# Refining a minibinder against a nucleotidyl transferase domain protein

The target was a polymerase nucleotidyl transferase domain-containing protein from the TACK group of archaea, and its sequence here may cover just one domain.

Target sequence: MSFDIYIEEGEKALEALRKYREVAEKVKEAARKIAGNAKVYVFGSALTGRYTAASDIDILIVADIGKEEATLLKAEIYKTVDAPVEVHVATQEQFERWYKRFIHRLEEI

Starting minibinder, 83 residues: MILEFTNGDLTDISFEKKEDNLIFRFVVNDGETVEVEVDEEEMGMDAEEAEMMLYFLKQGLAKVIVDVEENTLEVEPLDEEEQ

In silico complex, binder last:
């Protein structure tokens, strides 16, 4: 019984990683309700295909909001999105200086 | 002396804020520690950006260049061809 549960959860996690765009669209919807003009990107193993069932979908939300609002945004997404995501929030300046500069592949959703 | 570090060169990376300065601490695999203290304003880097630099360094996406004599720190992205 416990082995079957682990196998089933691993298959569910791999399905989410395979359909990462659908997951990211849900994140984008939630983010835009809180931070209107938010842009959403995917990067990392979900995008490259080099993932396991233990991997998270790396999602970057670009919105010009303060640290407290960013924390609340992350909490809301983790509460409402039923998928293994790792959420990053950046201002446009942080996106340009760090994410865009250092990450080789970013896919805008 | 100019030193370059990628994630593979280090066993630990940290910083702390001391008034208007950031003190970066790089623990090298051979056991040596390299410290550099930089002025936040002169470097254009606050504590939040220092955390971002550490994140990208820990992910293997960046290298840091430390000039021990000038007390400067620079961070550059890594290309796949360079690594």
């Amino acid at each position: 019984m416990s082995f079957d549960i682990y196998i089933e959860e691993g298959e569910k996690a791999l399905e989410a990683l395979r359909k990462y765009r659908e997951v990211a669209e849900k994140v984008k919807e939630a983010a835009r309700k809180i931070a209107g003009n938010a842009k959403v990107y995917v990067f990392g193993s979900a995008l490259t295909g080099r993932y396991t069932a233990a991997s998270d979908i790396d999602i970057l939300i670009v919105a010009d909001i303060g640290k407290e609002e960013a924390t609340l945004l992350k909490a809301e997404i983790y509460k409402t999105v039923d998928a293994p995501v790792e959420v990053h929030v950046a201002t446009q300046e942080q996106f340009e200086r760090w994410y865009k500069r250092f990450i080789h592949r970013l896919e805008e959703i | 002396m100019i030193l370059e570090f990628t994630n593979g060169d280090l066993t630990d990376i940290s910083f702390e804020k001391k008034e208007d300065n950031l003190i970066f601490r790089f623990v090298v695999n051979d056991g040596e520690t390299v410290e550099v203290e930089v002025d936040e304003e002169e470097m254009g880097m606050d504590a939040e950006e220092a955390e971002m630099m550490l994140y990208f360094l820990k992910q293997g996406l960046a290298k840091v260049i430390v000039d021990v004599e000038e007390n400067t720190l620079e961070v550059e992205p890594l290309d796949e061809e360079e690594q």

The site centred on a helical stretch of the target bearing Q94, R97, W98, Y99, R101 and F102, followed by I103 and H104 in a loop. The binder's first helix laid M52, M53 and F56 against the aromatic side chains there, while its E48, E49 and Y55 reached target K67, R97 and H88, respectively. From the binder's strands, A62, V75 and P77 met target F102.

All structures and changes in binding described here were computed, and none was confirmed by measurement.

## Step 1: M52F and F56I

Both mutations lay in the binder's first helix, where M52 rested against target Q94, W98 and Y99, and F56 against W98, Y99, F102 and I103. When introduced into the starting binder, the pair was predicted to impair binding and was not kept.

F52 gained target I103 but left Q94, and I56 retained only W98 and F102. Binder Y55 also traded its packing on target H88 for a hydrogen bond to D58. The rearranged bulk may have fitted the aromatic patch less well, though neither mutation could be blamed alone.

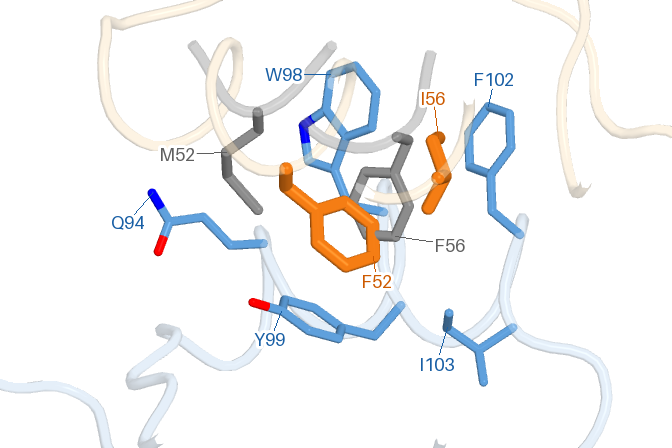
Binder mutations M52F and F56I, with old side chains in gray, new ones in orange and target Q94, W98, Y99, F102 and I103 in blue. The close-ups each come from a single predicted structure, whose polar contacts are dashed; the text counts only contacts that most of the models share.

## Step 2: E48D and L78I

Binder E48, in the helix, formed a salt bridge with target K67 and a hydrogen bond to Q94. Loop residue L78 made a backbone hydrogen bond to target H104. Relative to the best design so far, predicted binding persisted essentially unchanged, and the starting sequence stayed.

The shorter D48 held on to K67 but no longer reached Q94, and I78 only grazed H104. Those hydrogen bonds may have mattered little, or a new one from binder E49 to target W98 may have compensated.

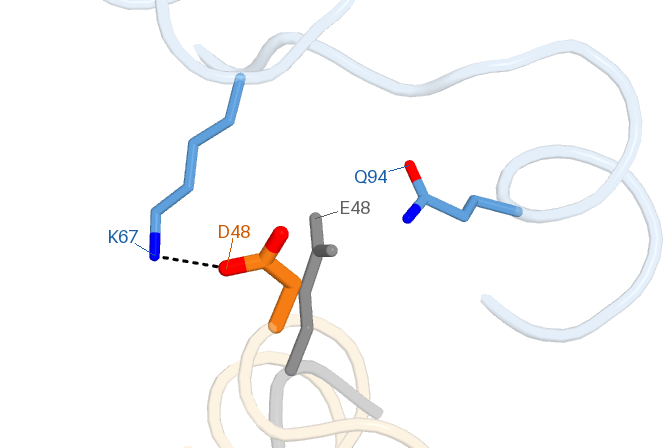
Binder mutation E48D beside target K67 and Q94.

## Step 3: L61D

L61 sat in a binder loop, in glancing contact with target F102 and I103. By the prediction, L61D probably left the binder holding the target less tightly, and it was discarded.

D61 still brushed F102 but lost I103. So small a change in contacts explained little, and the likelier cost was placing a charge, which prefers water, beside a hydrophobic surface.

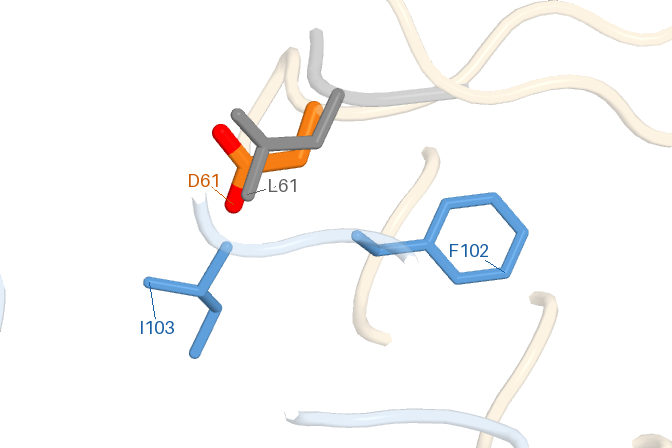
Binder mutation L61D beside target F102 and I103.

## Step 4: L61Y

The same loop leucine, at the fringe of target F102 and I103, was next replaced by tyrosine. In this binder, L61Y was predicted to improve binding, and it was carried forward.

Y61 packed against target F43 and I103. The binder's tail also gained hydrogen bonds, from E80 to target H104 and from Q83 to the backbone of F102, while binder M52 left target Q94. The large ring apparently covered hydrophobic surface that leucine had hardly reached and aspartate had not suited.

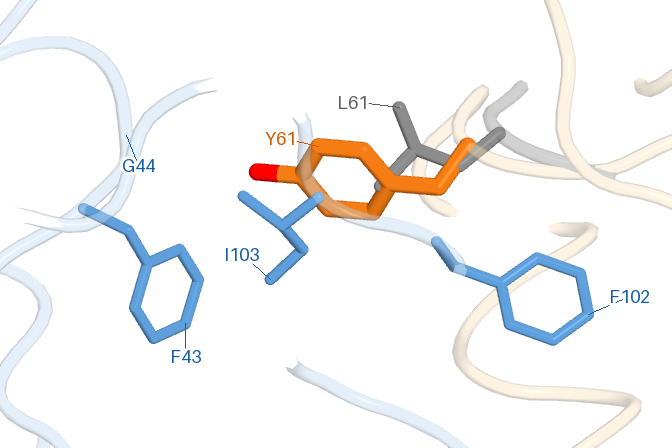
Binder mutation L61Y among target F43, G44, F102 and I103.

## Step 5: E49N and E80L

Binder E49, in the helix, formed a salt bridge with target R97 and met W98 through both packing and a hydrogen bond. In the tail, E80 lay against target H104 and made a backbone hydrogen bond to it. Compared with the best design so far, computed binding stayed about level, so neither mutation was adopted.

N49 touched and hydrogen-bonded to both R97 and W98, while L80 kept only the packing on H104. A neutral polar side chain at position 49 seemed able to stand in for the charged one.

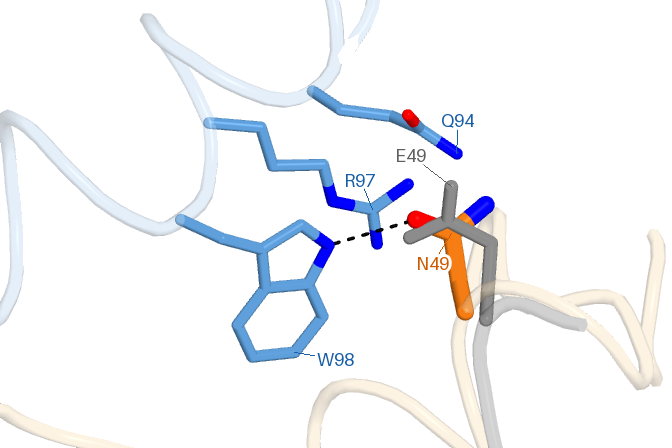
Binder mutation E49N near target Q94, R97 and W98.

## Step 6: A62R and L78G

A62, on the binder's fifth strand, sat against target F102, and binder L78 made its backbone hydrogen bond to target H104. Together, the mutations were expected to leave the binder attached far less tightly, and they were rejected.

The variant could not be placed reliably on the target, so its contacts were unknown. Arginine may have been too large for the space beside F102, and glycine may have loosened the loop, but these effects were not separated.

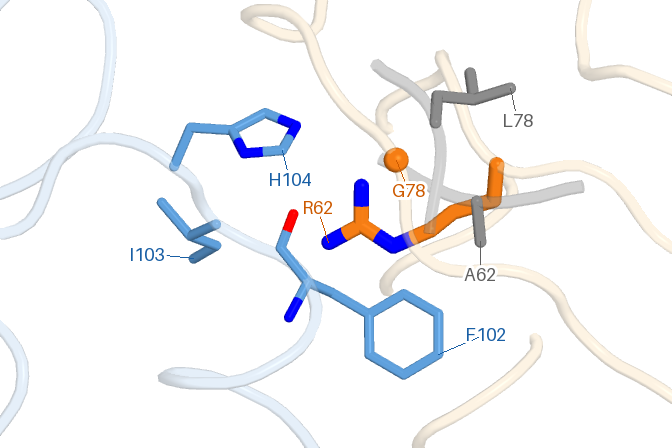
Binder mutations A62R and L78G, laid onto the earlier design's pose, with target F102, I103 and H104.

## Step 7: E76D and L78A

E76, on the binder's sixth strand, only skimmed target R101 and F102, while nearby L78 was bonded through the backbone to target H104. When introduced together, the mutations had no appreciable effect on predicted binding and were left behind.

D76 formed a salt bridge with R101, and A78 made no lasting contact. A gain and a loss may have cancelled, or both may have been minor.

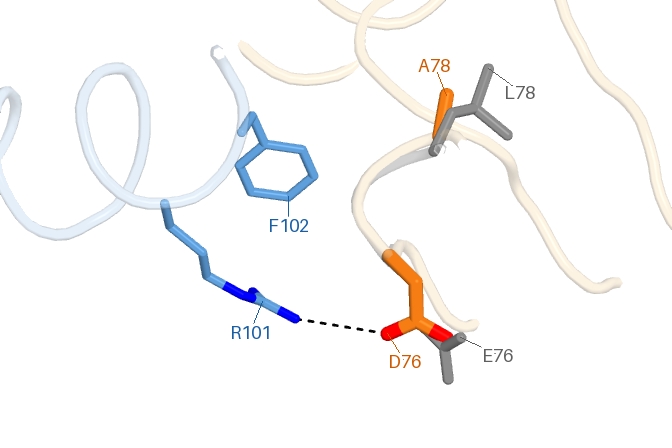
Binder mutations E76D and L78A with target R101 and F102.

## Step 8: F56H

Binder F56 projected from the helix into the patch formed by target W98, Y99, F102 and I103. Relative to the best design so far, modelled binding deteriorated with F56H, so phenylalanine stayed.

H56 touched the same residues and added a hydrogen bond to the backbone of W98, although binder M52 lost target Y99 and binder V75 lost its backbone bond to R101. Burying a polar ring in this hydrophobic patch probably cost more than the new bond repaid.

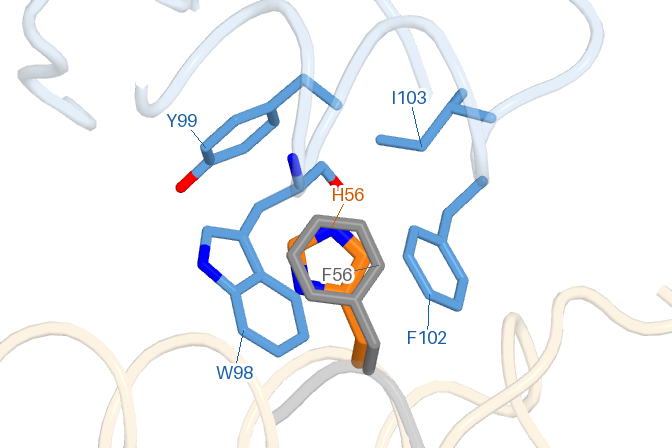
Binder mutation F56H among target W98, Y99, F102 and I103.

## Step 9: M52L

Binder M52 now lay against target W98 and Y99. According to the prediction, M52L probably left the binder holding on just as tightly, and it was not taken up.

L52 kept both contacts and also reached target Q94. Another medium-sized hydrophobic side chain could apparently do the same job.

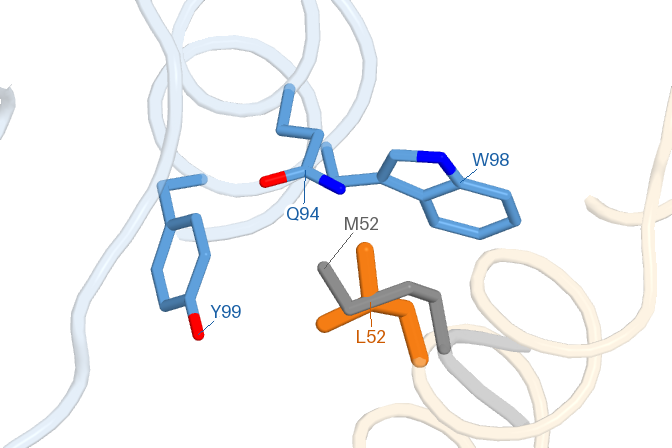
Binder mutation M52L beside target Q94, W98 and Y99.

## Step 10: E49I and A62G

Binder E49 engaged target R97 and W98 from the helix, and the methyl group of A62 met target F102. Once introduced, the two mutations were predicted to impair binding severely and were dropped.

The binder shifted on the target. I49 lay against Q94, W98, Y99 and F102, G62 had no stable contact, and binder M52 and M53 both came away from W98. Losing the polar anchor, the methyl group or both may have unseated the helix. Both variants altered at position 62 had fared very poorly, but each carried a second mutation.

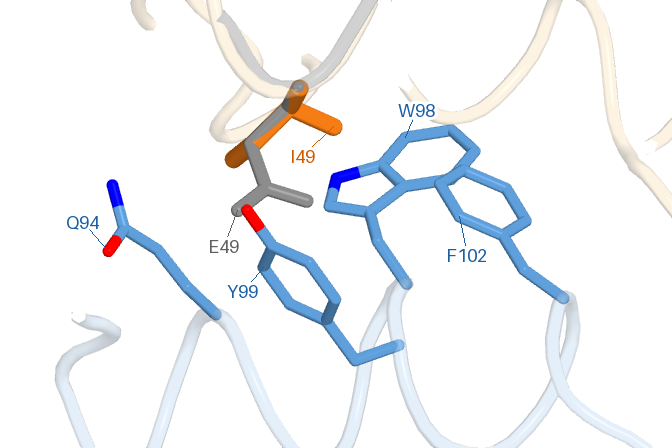
Binder mutation E49I, with the old binder laid onto the new pose, near target Q94, W98, Y99 and F102.

## Step 11: E48S

In the best design so far, helix residue E48 hydrogen-bonded to target Q94. Against that design, predicted binding declined with E48S, and glutamate was retained.

S48 scarcely reached Q94. Yet aspartate had lost the same bond in step 2 without evident penalty. The negative charge near target K67 may therefore have mattered more, although E48 showed no steady salt bridge at this stage.

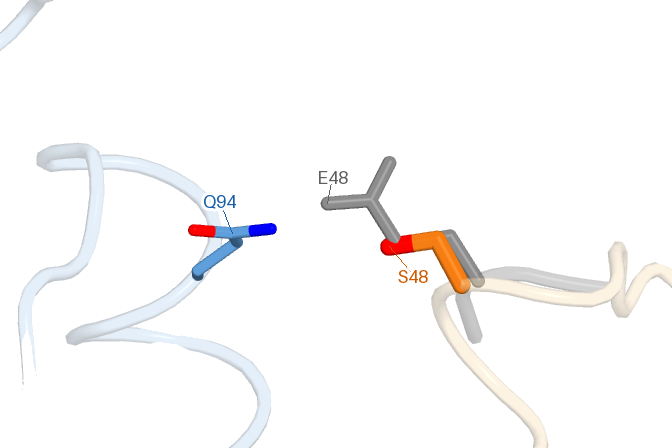
Binder mutation E48S beside target Q94.

## Step 12: Y55E

Y55, in the binder's helix, leaned on target H88. Y55E was expected to leave binding about as tight as before and was not carried forward.

E55 made only faint contact with H88, and binder G44 lost its backbone hydrogen bond to target R97. Neither interaction seemed to contribute much in this design.

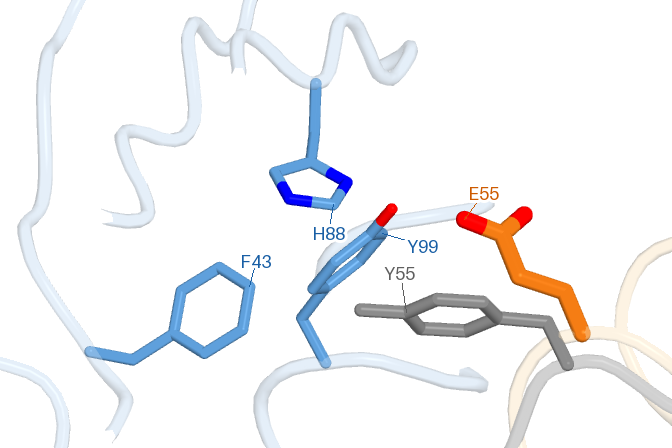
Binder mutation Y55E near target F43, H88 and Y99.

## Step 13: F56L and Q59R

Binder F56 contacted target W98, Y99, F102 and I103, whereas Q59, a helical turn further on, had no consistent partner. When introduced into this binder, the pair improved predicted binding, and both mutations joined L61Y.

R59 formed salt bridges with target D58 and E86, and L56 kept W98, F102 and I103. Binder Y55 added packing on target F43 and a hydrogen bond to E86, and binder M52 regained Q94. Pairing a long, positive side chain with the acidic residues plausibly drove the gain while leucine preserved the hydrophobic contact, but neither mutation was tested alone.

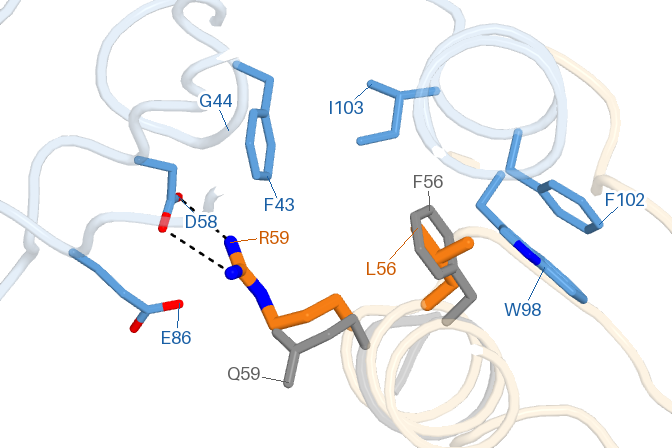
Binder mutations F56L and Q59R with target F43, D58, E86, W98, F102 and I103.

## Step 14: M52I and M53V

In the binder's helix, M52 touched target Q94, W98 and Y99, and M53 touched W98. Relative to the best design so far, computed binding held roughly steady, and the methionines remained.

I52 and V53 kept the same partners, while binder Y55 gained target Y99 and lost its hydrogen bond to E86. Hydrophobic character seemed to matter more here than the exact shape of methionine.

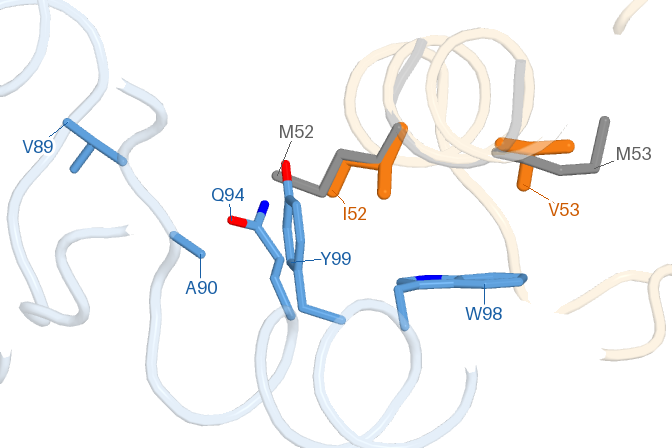
Binder mutations M52I and M53V near target V89, A90, Q94, W98 and Y99.

## Step 15: P77W

P77, on the binder's sixth strand, nestled against target R101 and F102. In the prediction, P77W left the binder holding the target far less tightly, and it was rejected.

No dependable arrangement of the complex emerged, so contacts could not explain the result. Tryptophan may have been too bulky, and proline's restraint on the backbone may also have been missed.

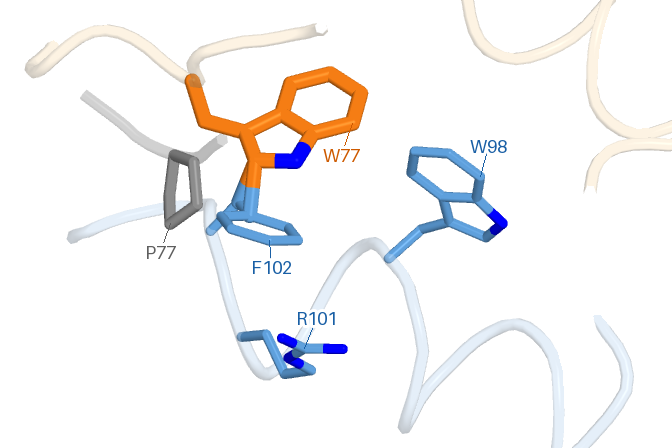
Binder mutation P77W with target W98, R101 and F102.

## Step 16: E49D and Y55F

Binder E49 paired with target R97 and hydrogen-bonded to W98. Binder Y55 lay against target F43 and H88, with hydrogen bonds to E86 and H88. Introduced together, the mutations were predicted to have little effect on binding and were not kept.

D49 reproduced the glutamate's contacts, and F55 kept the packing without the hydrogen bonds. Binder M45 and M52 lost touch with target W98 and Q94, respectively. The tyrosine hydroxyl appeared dispensable.

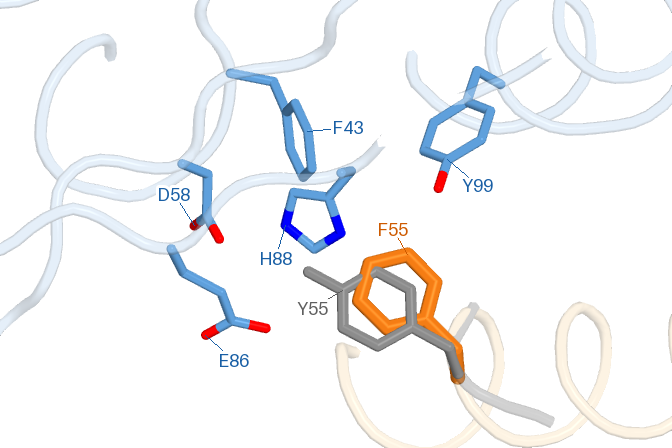
Binder mutation Y55F among target F43, D58, E86, H88 and Y99.

## The final design and what this target wants

The best design overall came from step 13 and carried F56L, Q59R and L61Y. Its interface was modelled with confidence, and it was predicted to bind far better than the starting binder.

Final sequence: MILEFTNGDLTDISFEKKEDNLIFRFVVNDGETVEVEVDEEEMGMDAEEAEMMLYLLKRGYAKVIVDVEENTLEVEPLDEEEQ

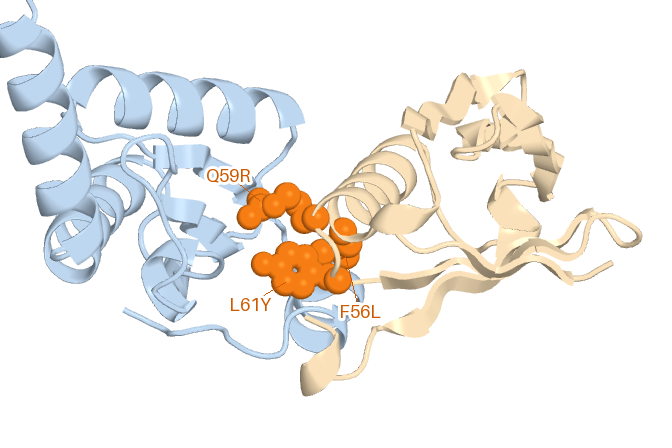
The whole final complex, with the target in pale blue, the binder in pale orange and the side chains that differ from the start as orange spheres.

The predictions favored hydrophobic cover over target W98, Y99, F102 and I103. Medium-sized nonpolar side chains served at binder positions 52 and 53, and phenylalanine or leucine at 56, while the compact A62, V75 and P77 fitted around target F102. The gains came with extending this core, through tyrosine at binder position 61 toward target F43 and I103 and, alongside F56L, arginine at 59 toward target D58 and E86.

At the rim, the predictions favored an acidic residue at binder position 48 and a hydrogen-bonding one at 49, facing target R97 and W98. Binder positions 55, 76, 78 and 80 each tolerated some change. The choices to avoid were a polar ring at 56, a negative charge at 61, serine at 48 and a bulky residue at 77. Paired mutations also cautioned against combining M52F with F56I, and against making A62 either much larger or smaller.